The target is a protein from a Clostridiales bacterium that contains a ribosomal protein eL8/eL30/eS12/Gadd45 domain, and the sequence used here may be just one domain of it.

Target sequence: MEKQTENSRLLLTLGLAARAGALIYGTDMVCAALRRAKGAPLLVIEASDTSANTRKKLTDKCRHYKVRHIVVPHSMAALGRALGKGALAAVGIVDREFCRAVEKQLDGWRDSDEG

The binder was a helical minibinder of 94 residues, which started as: EEEEEEEDDDDDDRLTRRFIAAFFAALAEVLLDNPEAIKNERKLDRIMERFEDRFLARIQSLRPNVDPARRREKFRRARQRVKRYIREALREER

Predicted complex (target, then binder):
């Protein structure tokens, strides 16, 4: 039996977010959505095996718009498979409750300062 | 004034989507706290039904004059999508 349950829980949570209609898929769509006044991503998740150029682009955009950006230990293929898509470099979460659920799994990164 | 009615319809659709998302987020938190609950279909069904009833009741109290049948159907479809996803995720863990 594989003992990867905790990492699988993150992918399960993202899959639930996908089925709730709470995700934006793909680097280009996420970057475009970061500009929105309404419905912008509140959290950006990036796969582990993206290119350096993609990583820098998302990092710079998320810093500019003050949106949290997390690189997770899952490949583009794993992220896409969990979400019912082809390989995905990034997703944006547009729902505050799903952002909170994901952040709780990522252990100690956030004590709620959402003011 | 007709544009305000379209905004009311948009508001109702957005409210329903937000509560469906909250429903799924609550499920995610329960599954995080109780990782074995995902494997017990009866327990999972009971949890989903409780959350669905609670969120539909809140939407009804916010919009008491709107027919709940459409919201209830949207929740039912969303619930079916979640159950299918969870079953598929359990099969792939082997």
């Amino acid at each position: 039996m594989e003992k990867q349950t905790e990492n699988s829980r993150l992918l399960l949570t993202l899959g639930l977010a996908a089925r709730a209609g709470a995700l934006i898929y793909g680097t280009d769509m996420v970057c475009a959505a970061l500009r929105r006044a309404k419905g912008a991503p509140l959290l950006v998740i990036e796969a582990s095996d993206t290119s350096a150029n993609t990583r820098k682009k998302l990092t710079d955009k998320c810093r500019h718009y003050k949106v949290r950006h997390i690189v997770v230990p899952h490949s583009m293929a794993a992220l896409g498979r969990a979400l019912g898509k082809g390989a995905l470099a990034a997703v944006g979460i547009v729902d505050r409750e799903f952002c909170r659920a994901v952040e709780k799994q990522l252990d100690g990164w956030r004590d709620s300062d959402e003011g | 004034e007709e544009e305000e009615e379209e905004e009311d319809d948009d508001d109702d659709d957005r409210l329903t989507r937000r509560f469906i998302a909250a429903f799924f987020a609550a499920l995610a938190e329960v599954l995080l706290d109780n990782p074995e609950a995902i494997k017990n279909e009866r327990k999972l069904d009971r949890i989903m039904e409780r959350f669905e009833d609670r969120f539909l009741a809140r939407i009804q109290s916010l919009r008491p004059n709107v027919d709940p049948a459409r919201r209830r159907e949207k929740f039912r479809r969303a619930r079916q999508r979640v159950k299918r996803y969870i079953r598929e995720a359990l099969r792939e863990e082997r």

The site was mostly helical, taking in the target's R9 to A20 stretch, R81 and A82, and a patch running from the loop residue D95 to Q105. All structures and effects described here came from a prediction model, and none was confirmed by experiment. Each step was compared with the parent, the best design up to that point, and its substitutions were kept only if they improved on it. Substitutions always refer to the binder.

The first step combined F24H in helix 1 with A78K in helix 4. The model could not place the starting design with confidence, so neither old residue had assignable contacts. The predicted likelihood of binding stayed about the same. Exchanging a phenyl ring for a polar one and adding a charge left the pose uncertain.

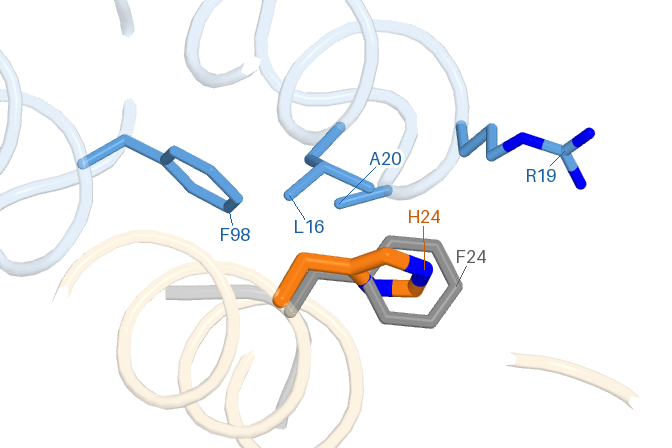
F24H beside L16, R19, A20 and F98, with the old side chain in gray, the new one in orange and target residues in blue. Here and below, any dashes link polar atoms that lie close in one sampled model; the text goes by what most predictions agree on, which may be fewer bonds.

Next, E29D shortened an acidic side chain in helix 1, and P35V replaced a proline in helix 2, both still without known partners. The pair was computed to be unfavorable. No reliable pose emerged, although aspartate's weaker preference for helices or the loss of proline's rigidity could have mattered.

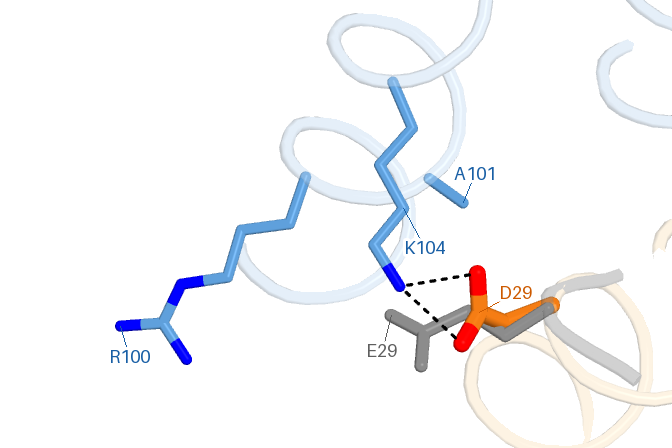
E29D with the target's R100, A101 and K104.

V82E and Y85E put acids in place of two helix 4 residues whose contacts were likewise undefined. By the model, this design was less likely to bind. It too lacked a settled pose, and charging two largely nonpolar positions may have removed useful packing surface.

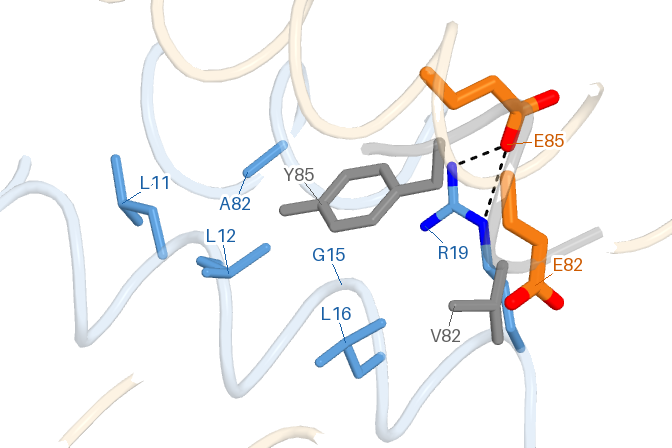
Y85E and V82E near the target's L12, G15, L16 and R19.

The fourth step added a hydroxyl with F24Y and a methyl group with V82I, again at positions with no established contacts. The prediction hardly moved. These conservative substitutions did not resolve where the binder sat.

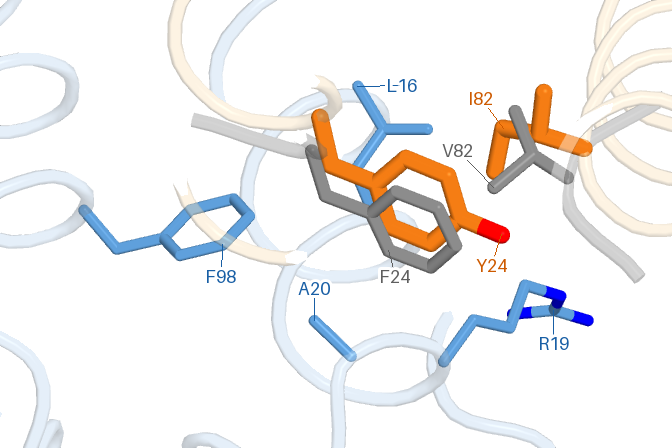
F24Y and V82I with the target's L16, R19, A20 and F98.

F24T and A28V then altered neighboring turns of the still unplaced helix 1. Together they were computed to be unfavorable. There was no trustworthy interface to inspect, but both new side chains branch at the beta carbon, which helices tolerate poorly, and an aromatic ring had gone.

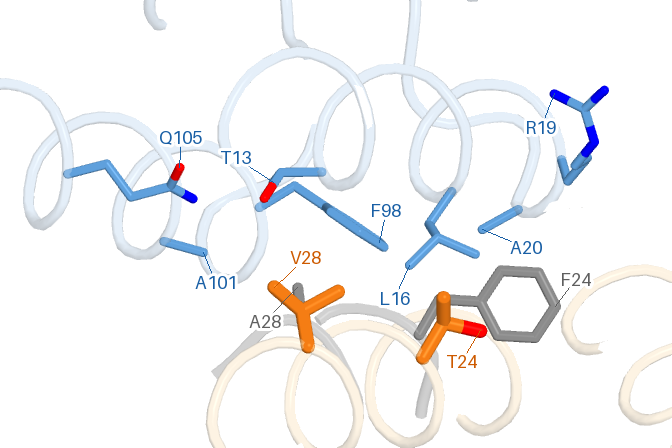
F24T and A28V near the target's T13, L16, R19 and F98.

V82I returned alongside A25Q in helix 1, neither old residue having a defined partner. The model rated this variant less likely to bind and could not position it reliably. Since V82I had been part of a neutral pair, the polar glutamine was the likelier cause, though it was never tested alone.

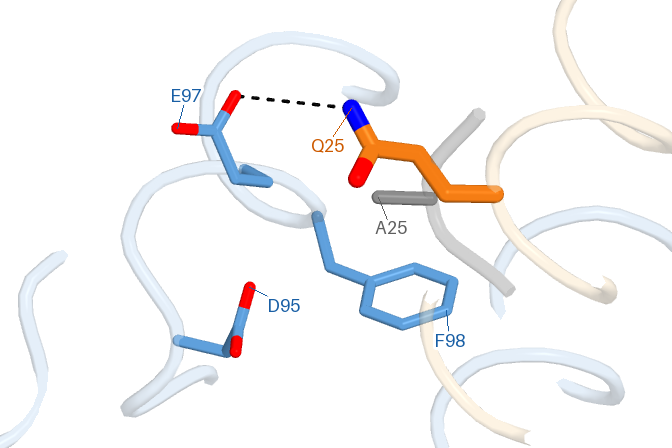
A25Q with the target's D95, E97 and F98.

In the seventh step, R14E reversed a charge in helix 1 and P35Q replaced the helix 2 proline, with the parent's contacts still unknown. The computed effect was unfavorable, and the pose remained uncertain. Both designs lacking P35 had fared worse, but each carried a second substitution.

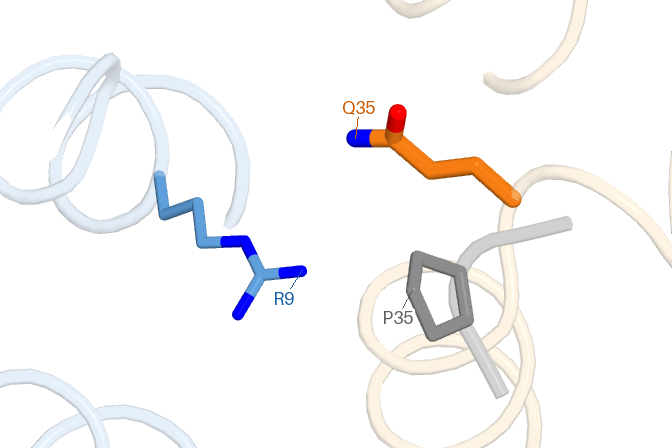
P35Q near the target's R9, with the old binder laid onto the new pose.

V82A and Y85F trimmed two helix 4 residues, neither yet tied to any part of the target. This design was more likely to bind, by the model, and became the parent. It also had a confident pose, with F85 lying against the target's L12, G15, L16 and R19 and A82 grazing L16. Glycine has no side chain, so G15 plausibly left room for a flat ring between the leucines. Losing the hydroxyl may have spared the cost of burying it, or the smaller alanine may have let the helix approach more closely.

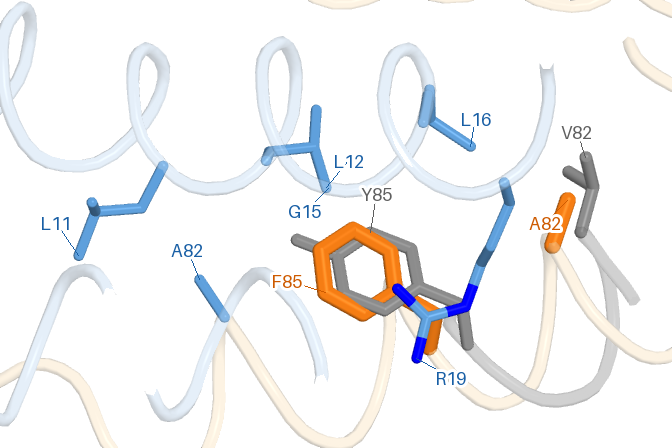
Y85F and V82A with the target's L12, G15, L16 and R19.

A25M and I38E followed. In the new parent, A25 rested on the target's E97 and F98, while I38 in helix 2 only brushed L12. The combination was computed to be unfavorable, and the pose became uncertain again. A carboxylate near a leucine was a poor chemical match, but methionine's share of the blame could not be separated.

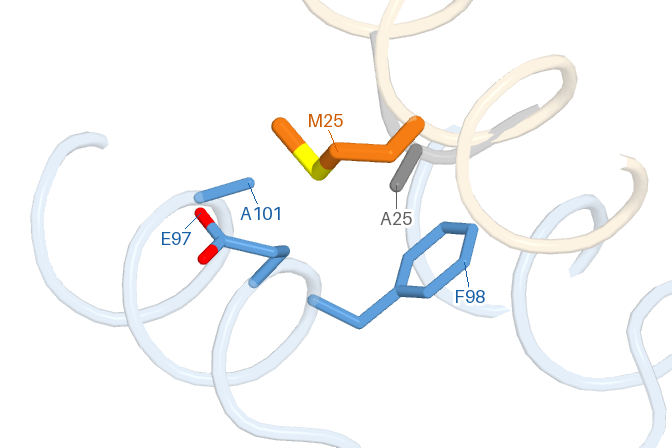
A25M beside the target's E97, F98 and A101.

I38W and F85D changed the isoleucine at the edge of the target's L12 and the ring covering L12, G15, L16 and R19. By the model, binding became far less likely, and no dependable pose survived. Aspartate might in principle pair with R19, but it could not cover the leucines, and the bulky tryptophan may have added its own problem.

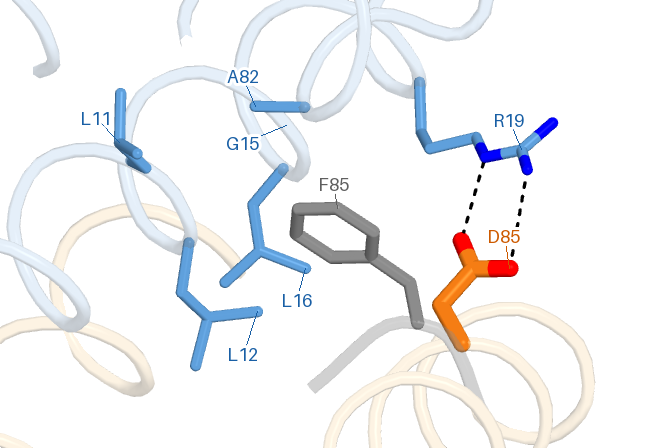
F85D with the target's L12, G15, L16 and R19.

The eleventh step paired D33Y with F85V. D33 in helix 1 had formed a salt bridge with the target's K104, and F85 had occupied the patch around G15. The result was computed to be strongly unfavorable, with no clear placement of the binder. Valine kept the nonpolar character but probably lacked the ring's reach, while tyrosine gave up the charge pair.

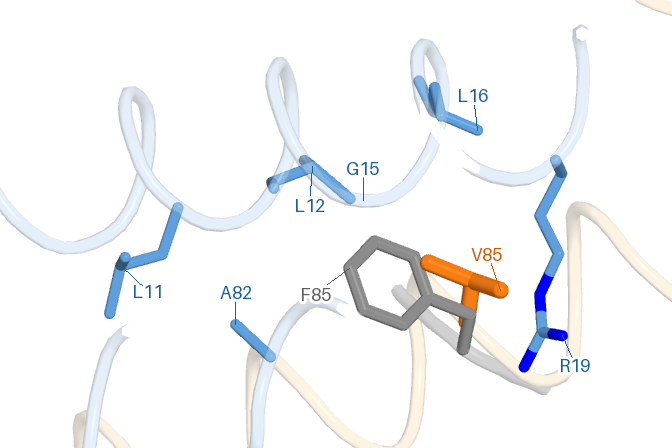
F85V near the target's L12, G15, L16 and R19.

Then came L32F and R81K. L32 in helix 1 had leaned on the target's R9, K104 and Q105, whereas R81 in the binder's helix 4 had no stable partner. The model judged the design more likely to bind, and both substitutions were kept. F32 retained R9 and Q105 but not K104, K81 packed against R19, and the binder's L31 lost touch with L12. An aromatic face can suit an arginine, and lysine's methylenes can lie along another long side chain, so either might have helped.

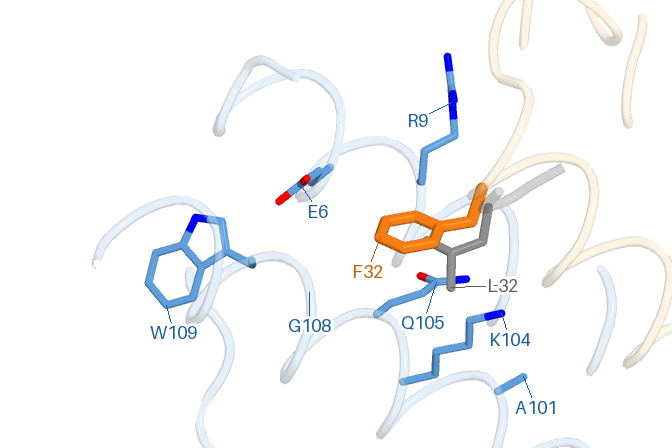
L32F with the target's R9, K104 and Q105.

A25I and E29Q changed the alanine against the target's E97 and F98 and a glutamate in glancing contact with K104. This pair was computed to be very unfavorable, and confidence in the pose was lost. Isoleucine's branching close to the backbone may have fitted badly, and glutamine removed a negative charge near the lysine.

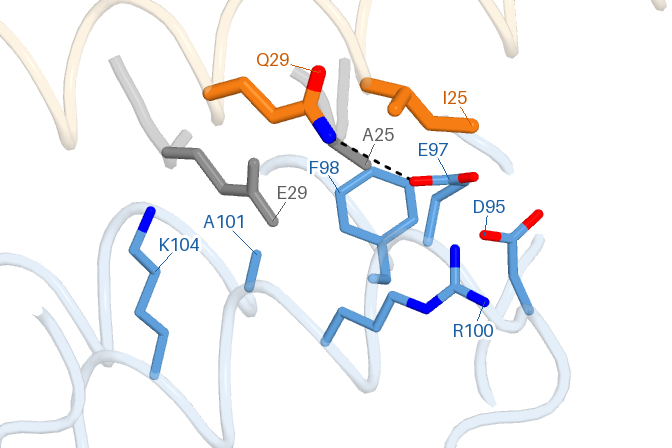
A25I and E29Q near the target's E97, F98 and K104.

The next substitutions were A21V and E36D. A21 in helix 1 had just reached the target's A20, D95 and F98, and E36 in helix 2 made no lasting contact. The effect was computed to be favorable, so this design became the parent. V21 sat more firmly on D95 and F98, while D36 stayed off the target. The contacts pointed to valine filling a small gap, though no variant isolated it.

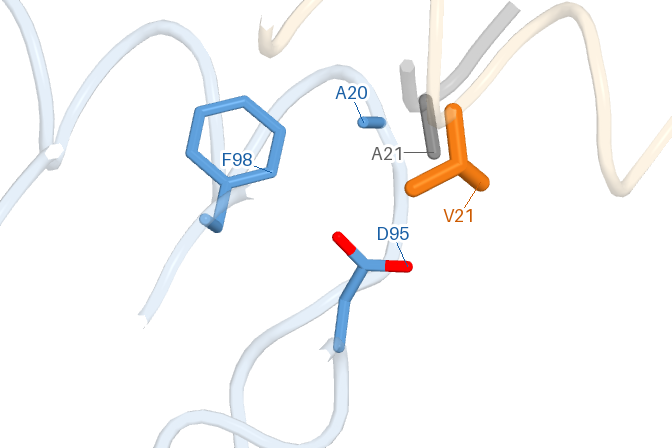
A21V with the target's A20, D95 and F98.

F24H was tried again, now with A28L. F24 had spanned the target's L16, R19, A20 and F98, and A28 had touched T13. The design was much less likely to bind, by the model. L28 reached L12, T13 and L16, but H24 lost L16, and the binder's P35 and K81 parted from R9 and R19, respectively. The smaller, more polar ring probably suited this nonpolar spot poorly, a cost that may have been hidden in the first step, when there was no settled interface to disturb.

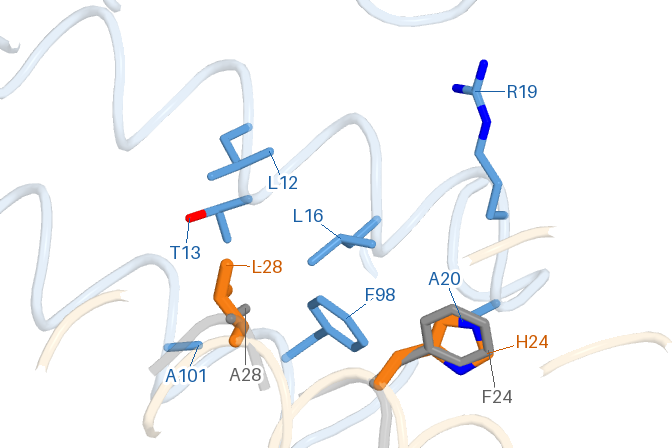
F24H and A28L with the target's L12, T13, L16, R19 and F98.

D10E and A89V changed an acid with no regular target contact and a helix 4 alanine that skimmed the target's L12. The computed effect was essentially neutral, and neither was kept. E10 found no partner, and V89 still only skimmed L12, so the extra bulk apparently bought nothing.

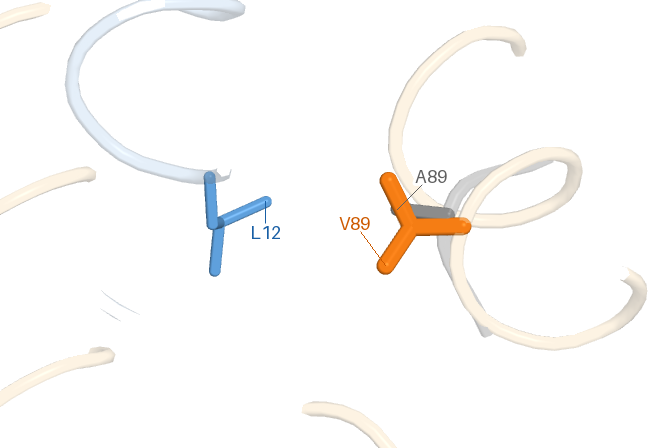
A89V beside the target's L12.

A25L and A28L enlarged the helix 1 alanines that faced the target's E97 and F98, and T13, respectively. By the model, this design was more likely to bind, and it replaced the parent. L25 kept both partners and L28 again covered L12, T13 and L16, although P35 again left R9. That A28L succeeded here with F24 intact strengthened the case against the histidine. Leucine branches farther from the backbone than isoleucine and is less flexible than methionine, which might explain its acceptance at position 25, but each had been paired with a different substitution.

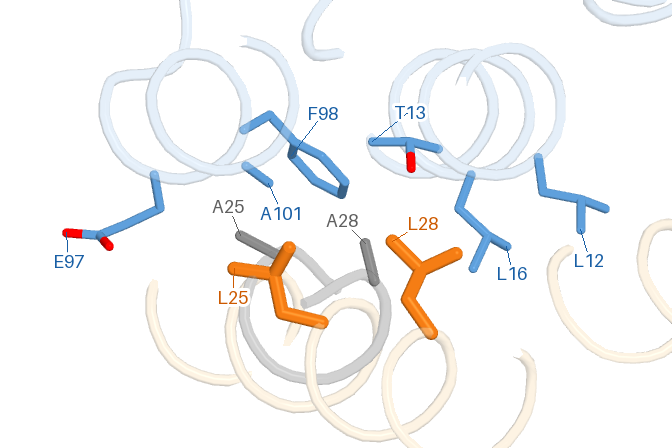
A25L and A28L with the target's L12, T13, L16, E97 and F98.

That design was the best overall, with a confident interface, and the model rated it far more likely to bind than the start. It carried A21V, A25L, A28L, L32F, E36D, R81K, V82A and Y85F.

Final sequence: EEEEEEEDDDDDDRLTRRFIVAFFLALLEVLFDNPDAIKNERKLDRIMERFEDRFLARIQSLRPNVDPARRREKFRRARQKAKRFIREALREER

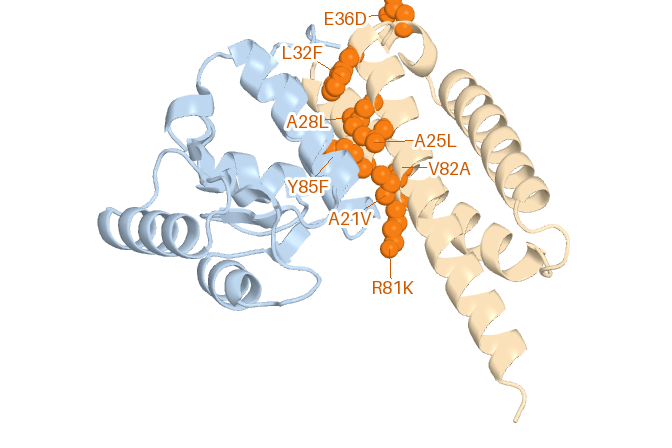
The final complex, with the target in pale blue, the binder in pale orange and side chains that differ from the start as orange spheres.

For this target, the predictions favor a nonpolar face on binder helix 1, supported by helix 4. They favor phenylalanine at 24, bridging the target's L16 and F98, and at 85, over G15 and its flanking leucines. Around those rings they prefer valine at 21 against D95 and F98, leucine at 25 against E97 and F98, and leucine at 28 across L12, T13 and L16. At the rim, F32 packed on the target's R9 and hydrogen bonded to it through the backbone, while K81 lay along R19 and position 82 stayed small. Because substitutions came in pairs, the warnings are inferences: avoid shrinking either central ring or making it polar, putting glutamine, methionine or isoleucine at 25, or removing the acids at 29 and 33 near the target's K104.